A binder for this site has to cover exposed phenylalanine rings while also satisfying the amides, hydroxyls and carboxylates around them, which are costly to take out of water without a partner. The site lies mostly on the strands of a MoaF-like domain-containing protein from Ascovirus, and the binder is a nanobody.

Target sequence, possibly one domain of the protein: MTSSIKYPLKSATIQYSTDTFFNLKRVNFNHITINGFCNGKAYTETVQFSYKAISESVFMLWWYEYKTARTVTSVHDITNKRSYVNIFDRNSSVLYHLEGRIDEMDVSYEN

Starting nanobody: EVQLVESGGGLVQPGGSLRLSCTTSTSGFRIYLMGWYRQAPGKQRELVASINRSLRTAYADSMKGRFTISRDNARNTVFLEMNNLTTEDTAVYYCNAYAQDSSGEFSRYWGQGTQVTVSS

Predicted structure:
């Protein structure tokens, strides 16, 4: 049942800390454009992403970022406006876990 | 383009208070995160406080409880109330904003700074 549910956000702005925040904007069914700052350094990239509905309001998303060599798995809890993200940085071989809030969101529903 | 104009700095005695303000003027940009940084002579610029469009705040540990950041989204203005000032708070205070252009890209902008001097 949850496998047929579409990820509902056209865009989302998520803040993890004072110097780490991202705006994710849906470009098409499997691409998002990421704009933001990570530790005060600007970042922009359009990535191919995948997602899976865990429930009607909780989604797991994942993608690879070529510019930064990072593998990202992110959980969006739309109802509670929370985001939980694991970032594996291949250059440093460090796994980061960040928790943040979805401060701004635009919703779209596909038929 | 984004321009930031700070005001409210000056000379104050130890234990005193000051309120800083910073107004953002912009065409075609959305101001997401605003804040205050400071730089004392011979030191690196450091975060004081920040506030996003949803009014969620963050403070450097040493400023928590003495400083209060607030924001008027309608006027794109950020404020810093500074209480119980000590000579250690003497610095140039800079307004900072992260703004998103029409393409969605973020850029970081700085004001020219306002001097705060705490001296008896």

Nothing here has been measured: structures and effects on binding are all computed. Numbering is sequential along each chain and follows no antibody scheme. Each candidate changes the nanobody that is best so far, called the reference, and is compared with it.

## Candidate 1

Q: What follows from changing Arg56 to His in CDR2 and Ser103 to Arg in CDR3?

A: Predicted binding is about the same, and the reference stays. His56 trades a salt bridge with target Asp103 for a hydrogen bond, but also removes a positive charge beside target Arg101. These effects may cancel. Binder position 103 only grazes target Asn35 with either side chain.

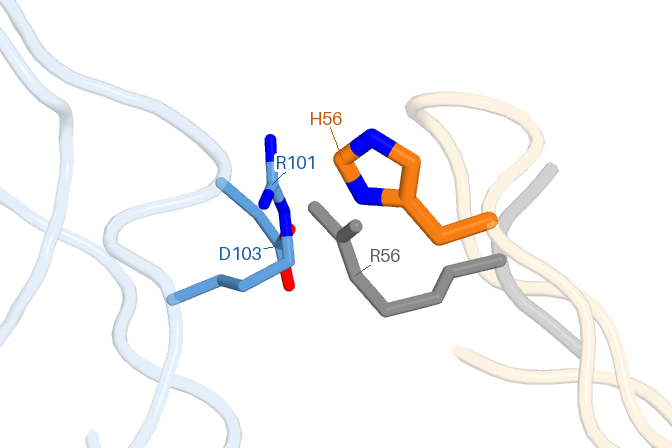
Arg56 to His beside target Arg101 and Asp103, with the old side chain gray, the new one orange and target residues blue. Only one of the repeated predictions is pictured each time, with dashes for its possible hydrogen bonds; a bond that most other predictions lack is treated as absent in the text.

## Candidate 2

Q: How does Arg30 to Thr in CDR1 fare?

A: It is predicted to bind far worse. Arg30 forms a salt bridge with target Glu104, and the candidate cannot be placed reliably on the target. Threonine probably lacks the reach and charge to serve that carboxylate.

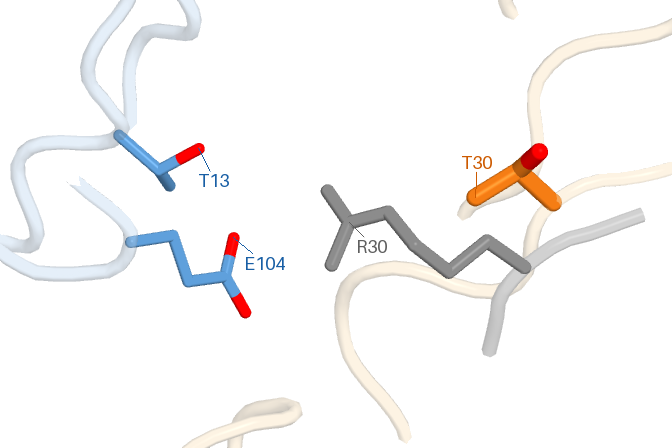
Arg30 to Thr, with target Thr13 and Glu104.

## Candidate 3

Q: What about Ser54 to Gly in CDR2, with Tyr98 to Val, Gln100 to Arg and Glu105 to Arg in CDR3?

A: The set is computed to be unfavorable. Arg100 gains a salt bridge to target Glu104, but Gly54 gives up a hydrogen bond to the backbone of target Asp103, Val98 keeps target Phe21 while losing Phe37, and position 105 stops packing against target Thr44. Binder Tyr32 also loses its hydrogen bond to target Gln15. No single change can be blamed.

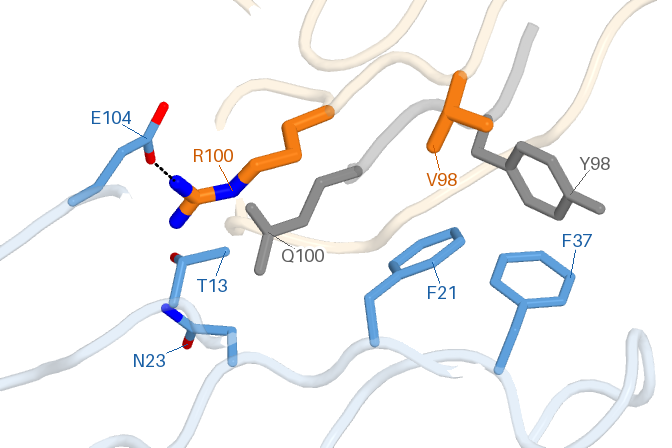
Tyr98 to Val and Gln100 to Arg, with target Phe21, Asn23, Phe37 and Glu104.

## Candidate 4

Q: What happens when CDR1 takes both Tyr32 to Asn and Leu33 to Tyr?

A: The modelled interface deteriorates sharply, leaving no trustworthy pose. In the reference, Tyr32 lies against target Thr13, Phe21 and Glu104 and hydrogen-bonds to Gln15 and Asp103, while Leu33 meets target Thr18 and Phe21. Shrinking one residue and enlarging its neighbor may spoil this fit.

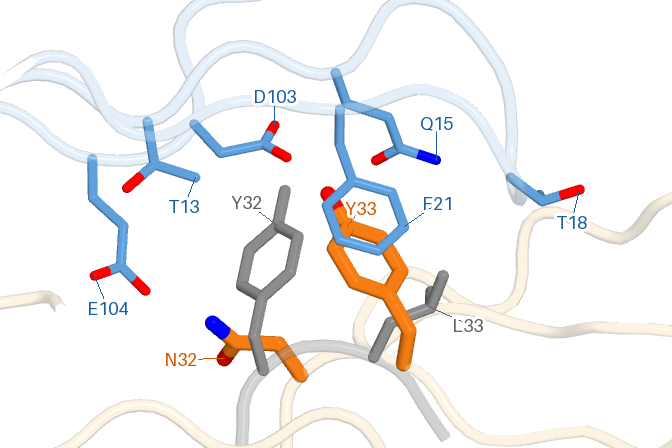
Tyr32 to Asn and Leu33 to Tyr, with target Gln15, Thr18, Phe21 and Asp103.

## Candidate 5

Q: What does Tyr98 to Arg do on its own?

A: It is predicted to impair binding severely. Tyr98 rests against target Phe21 and Phe37, and with arginine no dependable complex emerges. A long, positively charged chain seems poorly suited to this spot beside the rings.

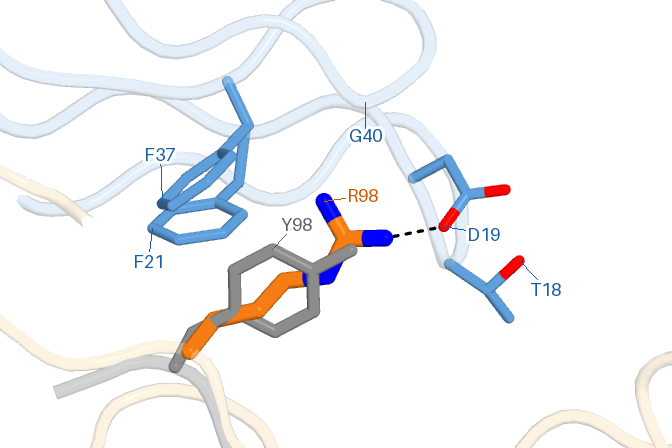
Tyr98 to Arg, with target Asp19, Phe21 and Phe37.

## Candidate 6

Q: What is the effect of Ala58 to Ile in CDR2?

A: This candidate is predicted to bind better and becomes the reference. Alanine hardly reaches target Thr18, whereas isoleucine packs against both Ser17 and Thr18. The larger, branched side chain probably fills spare room, outweighing the loss of the hydrogen bond from binder Tyr32 to target Gln15.

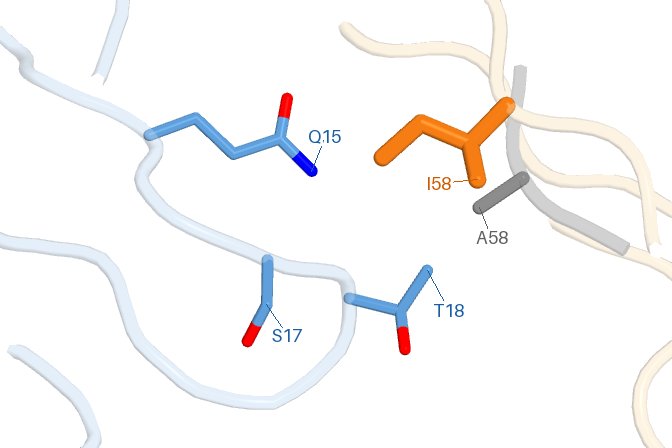
Ala58 to Ile, with target Gln15, Ser17 and Thr18.

## Candidate 7

Q: How does Ser54 to Gly fare alongside Ala99 to Leu, Gln100 to Met and Glu105 to Arg?

A: The modelled interface improves, and all four changes are carried forward. Met100 packs against target Asn23, where glutamine made a hydrogen bond. Gly54 lets go of target Asp103, Leu99 has no lasting contact, and Arg105 remains peripheral.

Elsewhere, binder Leu33 and Arg56 gain contact with target Gln15, and binder Ser50 with target Thr18. Binder Asn52 loses its hydrogen bond to Gln15, and binder Tyr32 and Arg53 lose their hold on target Glu104. The benefit may come from this general resettling and cannot be assigned to one change.

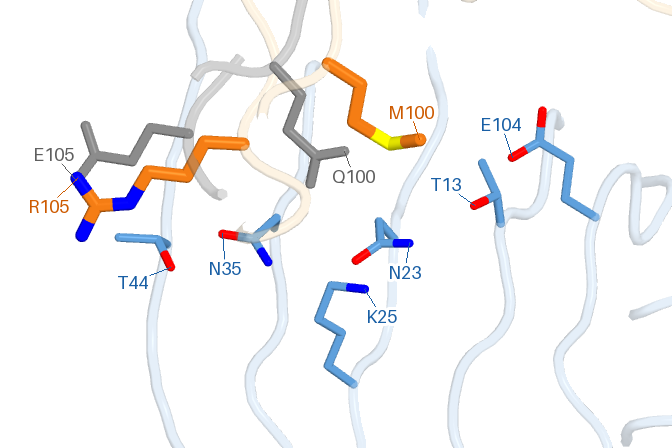
Gln100 to Met and Glu105 to Arg, with target Asn23, Asn35 and Thr44.

## Candidate 8

Q: What comes of pairing Leu33 to Tyr with Arg53 to Gln in CDR2?

A: The pair is computed to be strongly unfavorable. Tyr33 keeps leucine's contact with target Gln15 but loses Phe21, and binder Ser50 leaves target Thr18. Position 53 only skims target Glu104 before and after, making position 33 the likelier cause, though it is not isolated here.

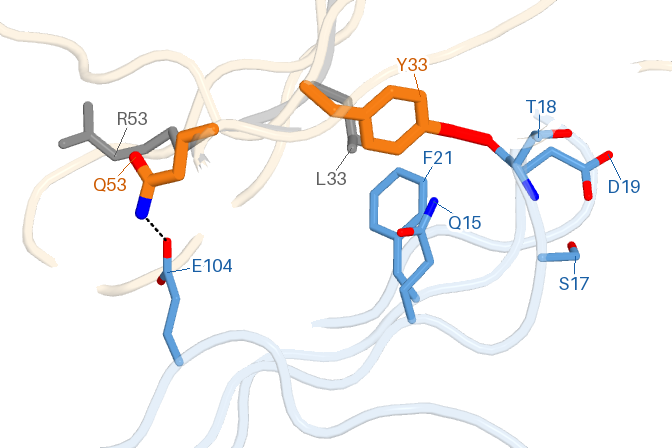
Leu33 to Tyr and Arg53 to Gln, with target Gln15, Phe21 and Glu104.

## Candidate 9

Q: How does CDR3 respond to Tyr98 to Phe plus Arg108 to Trp?

A: Predicted binding is much worse, and the binder's placement becomes uncertain. Both original residues touch target Phe37, and Tyr98 also touches target Phe21. A bulky indole might crowd this area, but its effect cannot be separated from that of the missing hydroxyl.

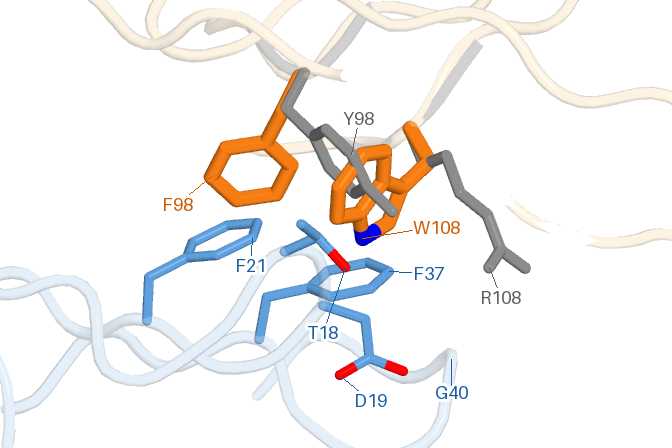
Tyr98 to Phe and Arg108 to Trp, laid onto the reference pose near target Asp19, Phe21 and Phe37.

## Candidate 10

Q: What does Phe106 to Ile in CDR3 do?

A: The change is predicted to impair binding greatly. Phe106 spans target Phe21, Phe22, Asn23, Asn35 and Phe37. Isoleucine keeps Phe21 and Phe37 and adds target Gly36 but loses the rest, and new packing by binder Tyr32 and Met100 does not compensate. Shape appears to matter here beyond hydrophobicity.

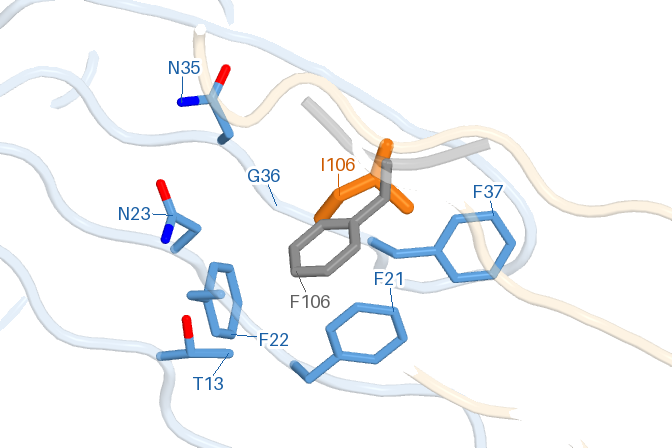
Phe106 to Ile, with target Phe21, Phe22, Asn23, Asn35 and Phe37.

## Candidate 11

Q: What is the result of Leu33 to His alone?

A: The modelled interface deteriorates markedly. Histidine gains a hydrogen bond to target Gln15 but, like tyrosine, loses target Phe21. Leucine's nonpolar contact with that ring seems to be worth more than the added polar bond.

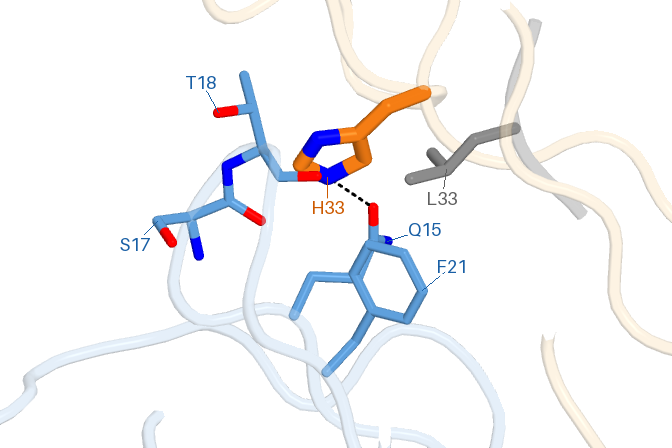
Leu33 to His, with target Gln15 and Phe21.

## Candidate 12

Q: What happens with Thr57 to Ala in CDR2 and Tyr98 to Asp?

A: The pair is computed to be favorable, giving a new reference. Position 57 has no stable target contact either way. Asp98 keeps target Phe21 and loses Phe37, while binder Arg108 gains a salt bridge to target Asp19 and a hydrogen bond to the backbone of target Thr18. The small acidic residue may help position Arg108, although neither change is tested alone.

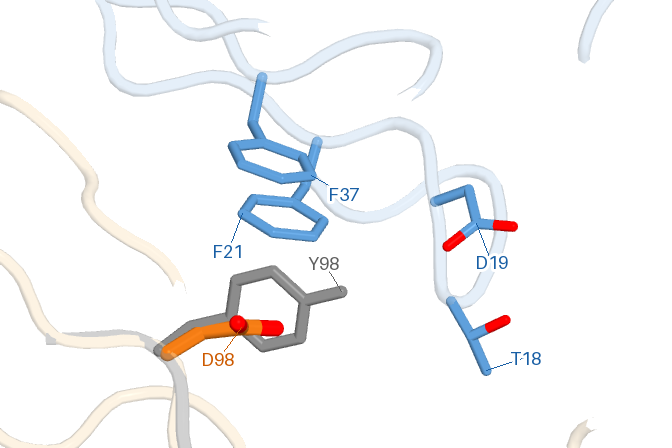
Tyr98 to Asp, with target Thr18, Asp19, Phe21 and Phe37.

## Candidate 13

Q: How do Tyr32 to Arg and, in CDR3, Gly104 to Arg fare together?

A: The candidate is predicted to bind far worse and has no reliable pose. Tyr32 packs against target Thr13, Phe21 and Asp103 and hydrogen-bonds to the last, whereas Gly104 merely brushes the target. Losing the ring is a plausible cause, but so is losing glycine's backbone freedom.

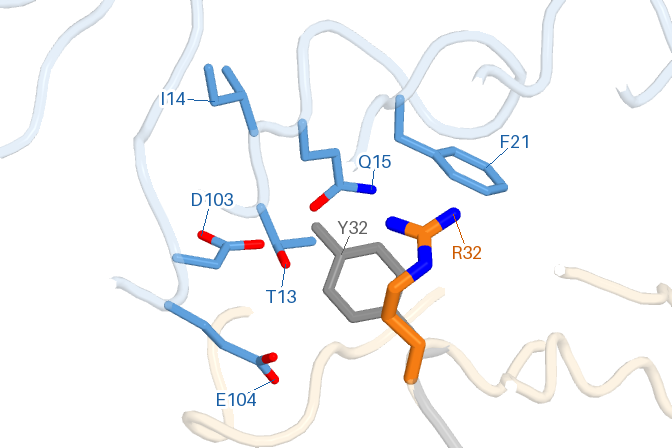
Tyr32 to Arg, overlaid on the reference pose with target Thr13, Phe21 and Asp103.

## Candidate 14

Q: What does Ser50 to Arg in CDR2 bring?

A: It is computed to be unfavorable. Arg50 keeps serine's packing against target Thr18 and adds a hydrogen bond to its backbone, and binder Tyr37 gains one to target Asp19. However, binder Arg56 loses its bond to target Gln15. The contacts alone do not explain the decline.

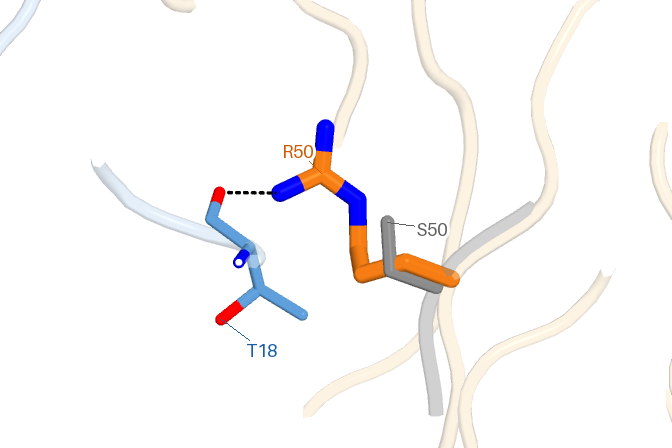
Ser50 to Arg, with target Thr18.

## Candidate 15

Q: What follows from Ile58 to Ala combined with Arg105 to Phe?

A: The modelled interface deteriorates greatly. Phe105 packs against target Asn35 and Thr44, which arginine only grazes, and Ala58 still meets target Thr18. Backbone hydrogen bonds to Asn35 rearrange, while binder Asn52 and Arg108 lose their hydrogen bonds to target Asp103 and Thr18, respectively. Undoing the earlier gain at position 58 probably contributes.

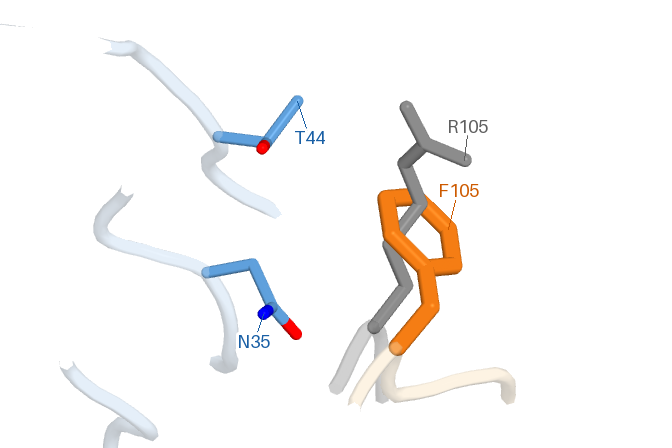
Arg105 to Phe, with target Asn35 and Thr44.

## Candidate 16

Q: What is the outcome of Phe106 to Leu?

A: Binding is predicted to be much worse, with no convincing placement on the target. Like isoleucine, leucine is hydrophobic but presumably cannot reproduce the flat ring's fit across target Phe21, Phe37 and their neighbors.

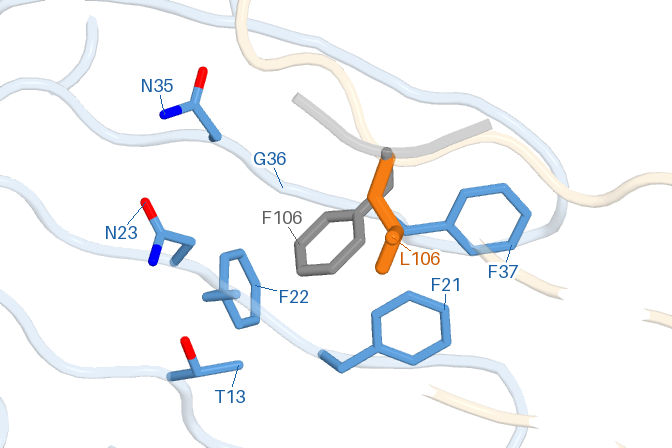
Phe106 to Leu, laid onto the reference pose with target Phe21, Asn23, Asn35 and Phe37.

## Candidate 17

Q: What about Ser102 to Gly with Arg108 to Phe, both in CDR3?

A: Together they are predicted to impair binding severely, and no reliable complex forms in the model. Ser102 scarcely meets target Lys25, but Arg108 engages target Thr18, Asp19 and Phe37. Phenylalanine can supply neither its hydrogen bond nor its salt bridge, which is the likelier explanation.

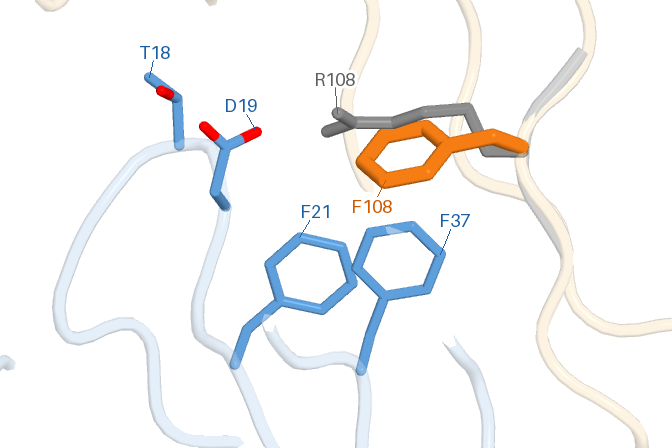
Arg108 to Phe, overlaid on the reference pose with target Thr18, Asp19 and Phe37.

## Candidate 18

Q: How does the combination of Asn52 to Ala, Arg53 to Ile, Asp98 to Val and Arg108 to Gln fare?

A: It is computed to be highly unfavorable. Ala52 loses the hydrogen bond to target Asp103, and Gln108 keeps target Phe37 but loses the polar links to Thr18 and Asp19. Ile53 stays marginal, Val98 adds packing against Phe37, and several other contacts shift. The new packing apparently cannot replace the polar bonds, though the changes cannot be weighed separately.

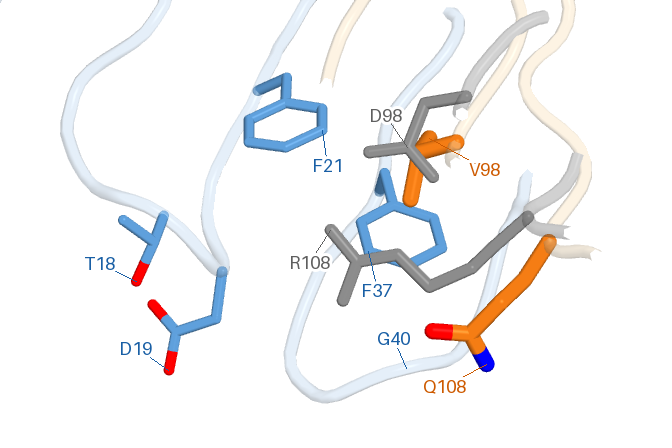
Arg108 to Gln and Asp98 to Val, with target Thr18, Asp19, Phe21 and Phe37.

## Candidate 19

Q: What happens with Asn52 to Leu and Phe106 to Tyr?

A: This candidate is predicted to bind far worse, and its pose is unresolved. Leucine cannot make asparagine's hydrogen bond to target Asp103, and tyrosine adds a hydroxyl to a closely surrounded ring. Either or both could be responsible.

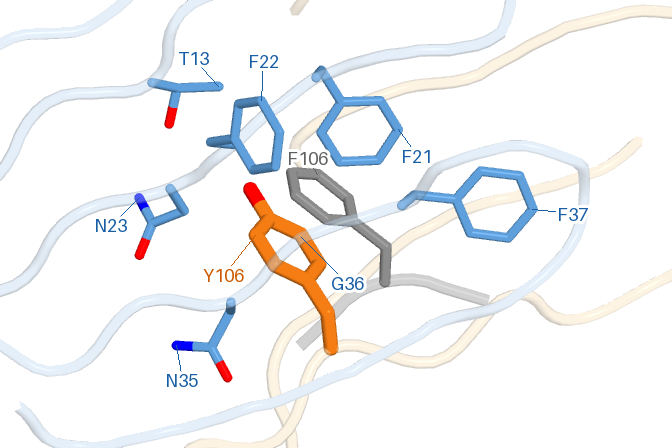
Phe106 to Tyr, laid onto the reference pose with target Phe21, Asn23, Asn35 and Phe37.

## The resulting design

Candidate 12 is the best overall, with a confidently modelled interface and far better predicted binding than the start. It carries Ser54 to Gly, Thr57 to Ala, Ala58 to Ile, Tyr98 to Asp, Ala99 to Leu, Gln100 to Met and Glu105 to Arg.

Final nanobody: EVQLVESGGGLVQPGGSLRLSCTTSTSGFRIYLMGWYRQAPGKQRELVASINRGLRAIYADSMKGRFTISRDNARNTVFLEMNNLTTEDTAVYYCNADLMDSSGRFSRYWGQGTQVTVSS

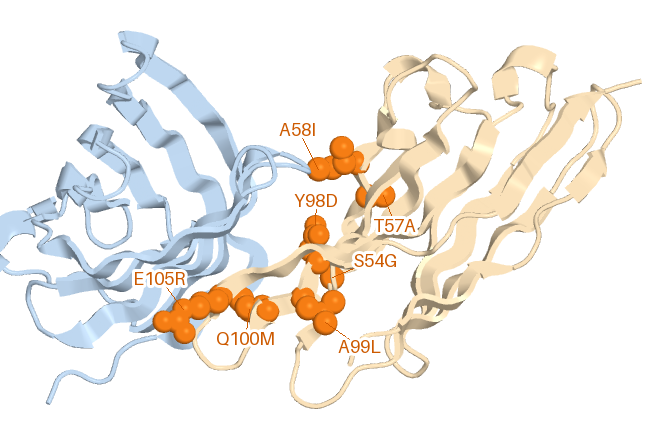
The whole final complex, with the target pale blue, the binder pale orange and side chains that differ from the start as orange spheres.

The predictions favor a binder that covers target Phe21 with closely fitted side chains: phenylalanine at 106, leucine at 33 and, on less direct evidence, tyrosine at 32. They also favor the nonpolar bulk of isoleucine at 58, against target Thr18.

Around this center, they favor partners for the target's acids: binder Arg30 for Glu104, binder Arg108 for Asp19, and hydrogen-bond donors at binder positions 52 and 56 for Asp103, with histidine serving about as well as arginine at 56. Support for binder Asn52, Arg108 and the accompanying Asp98 comes only from combined changes.

The predictions argue against aliphatic replacements at binder position 106, polar rings at 33, a short neutral residue at 30 and arginine at 50 or 98. In these models, an extra hydrogen bond or salt bridge is a poor trade when it comes with lost contacts that already suit the site.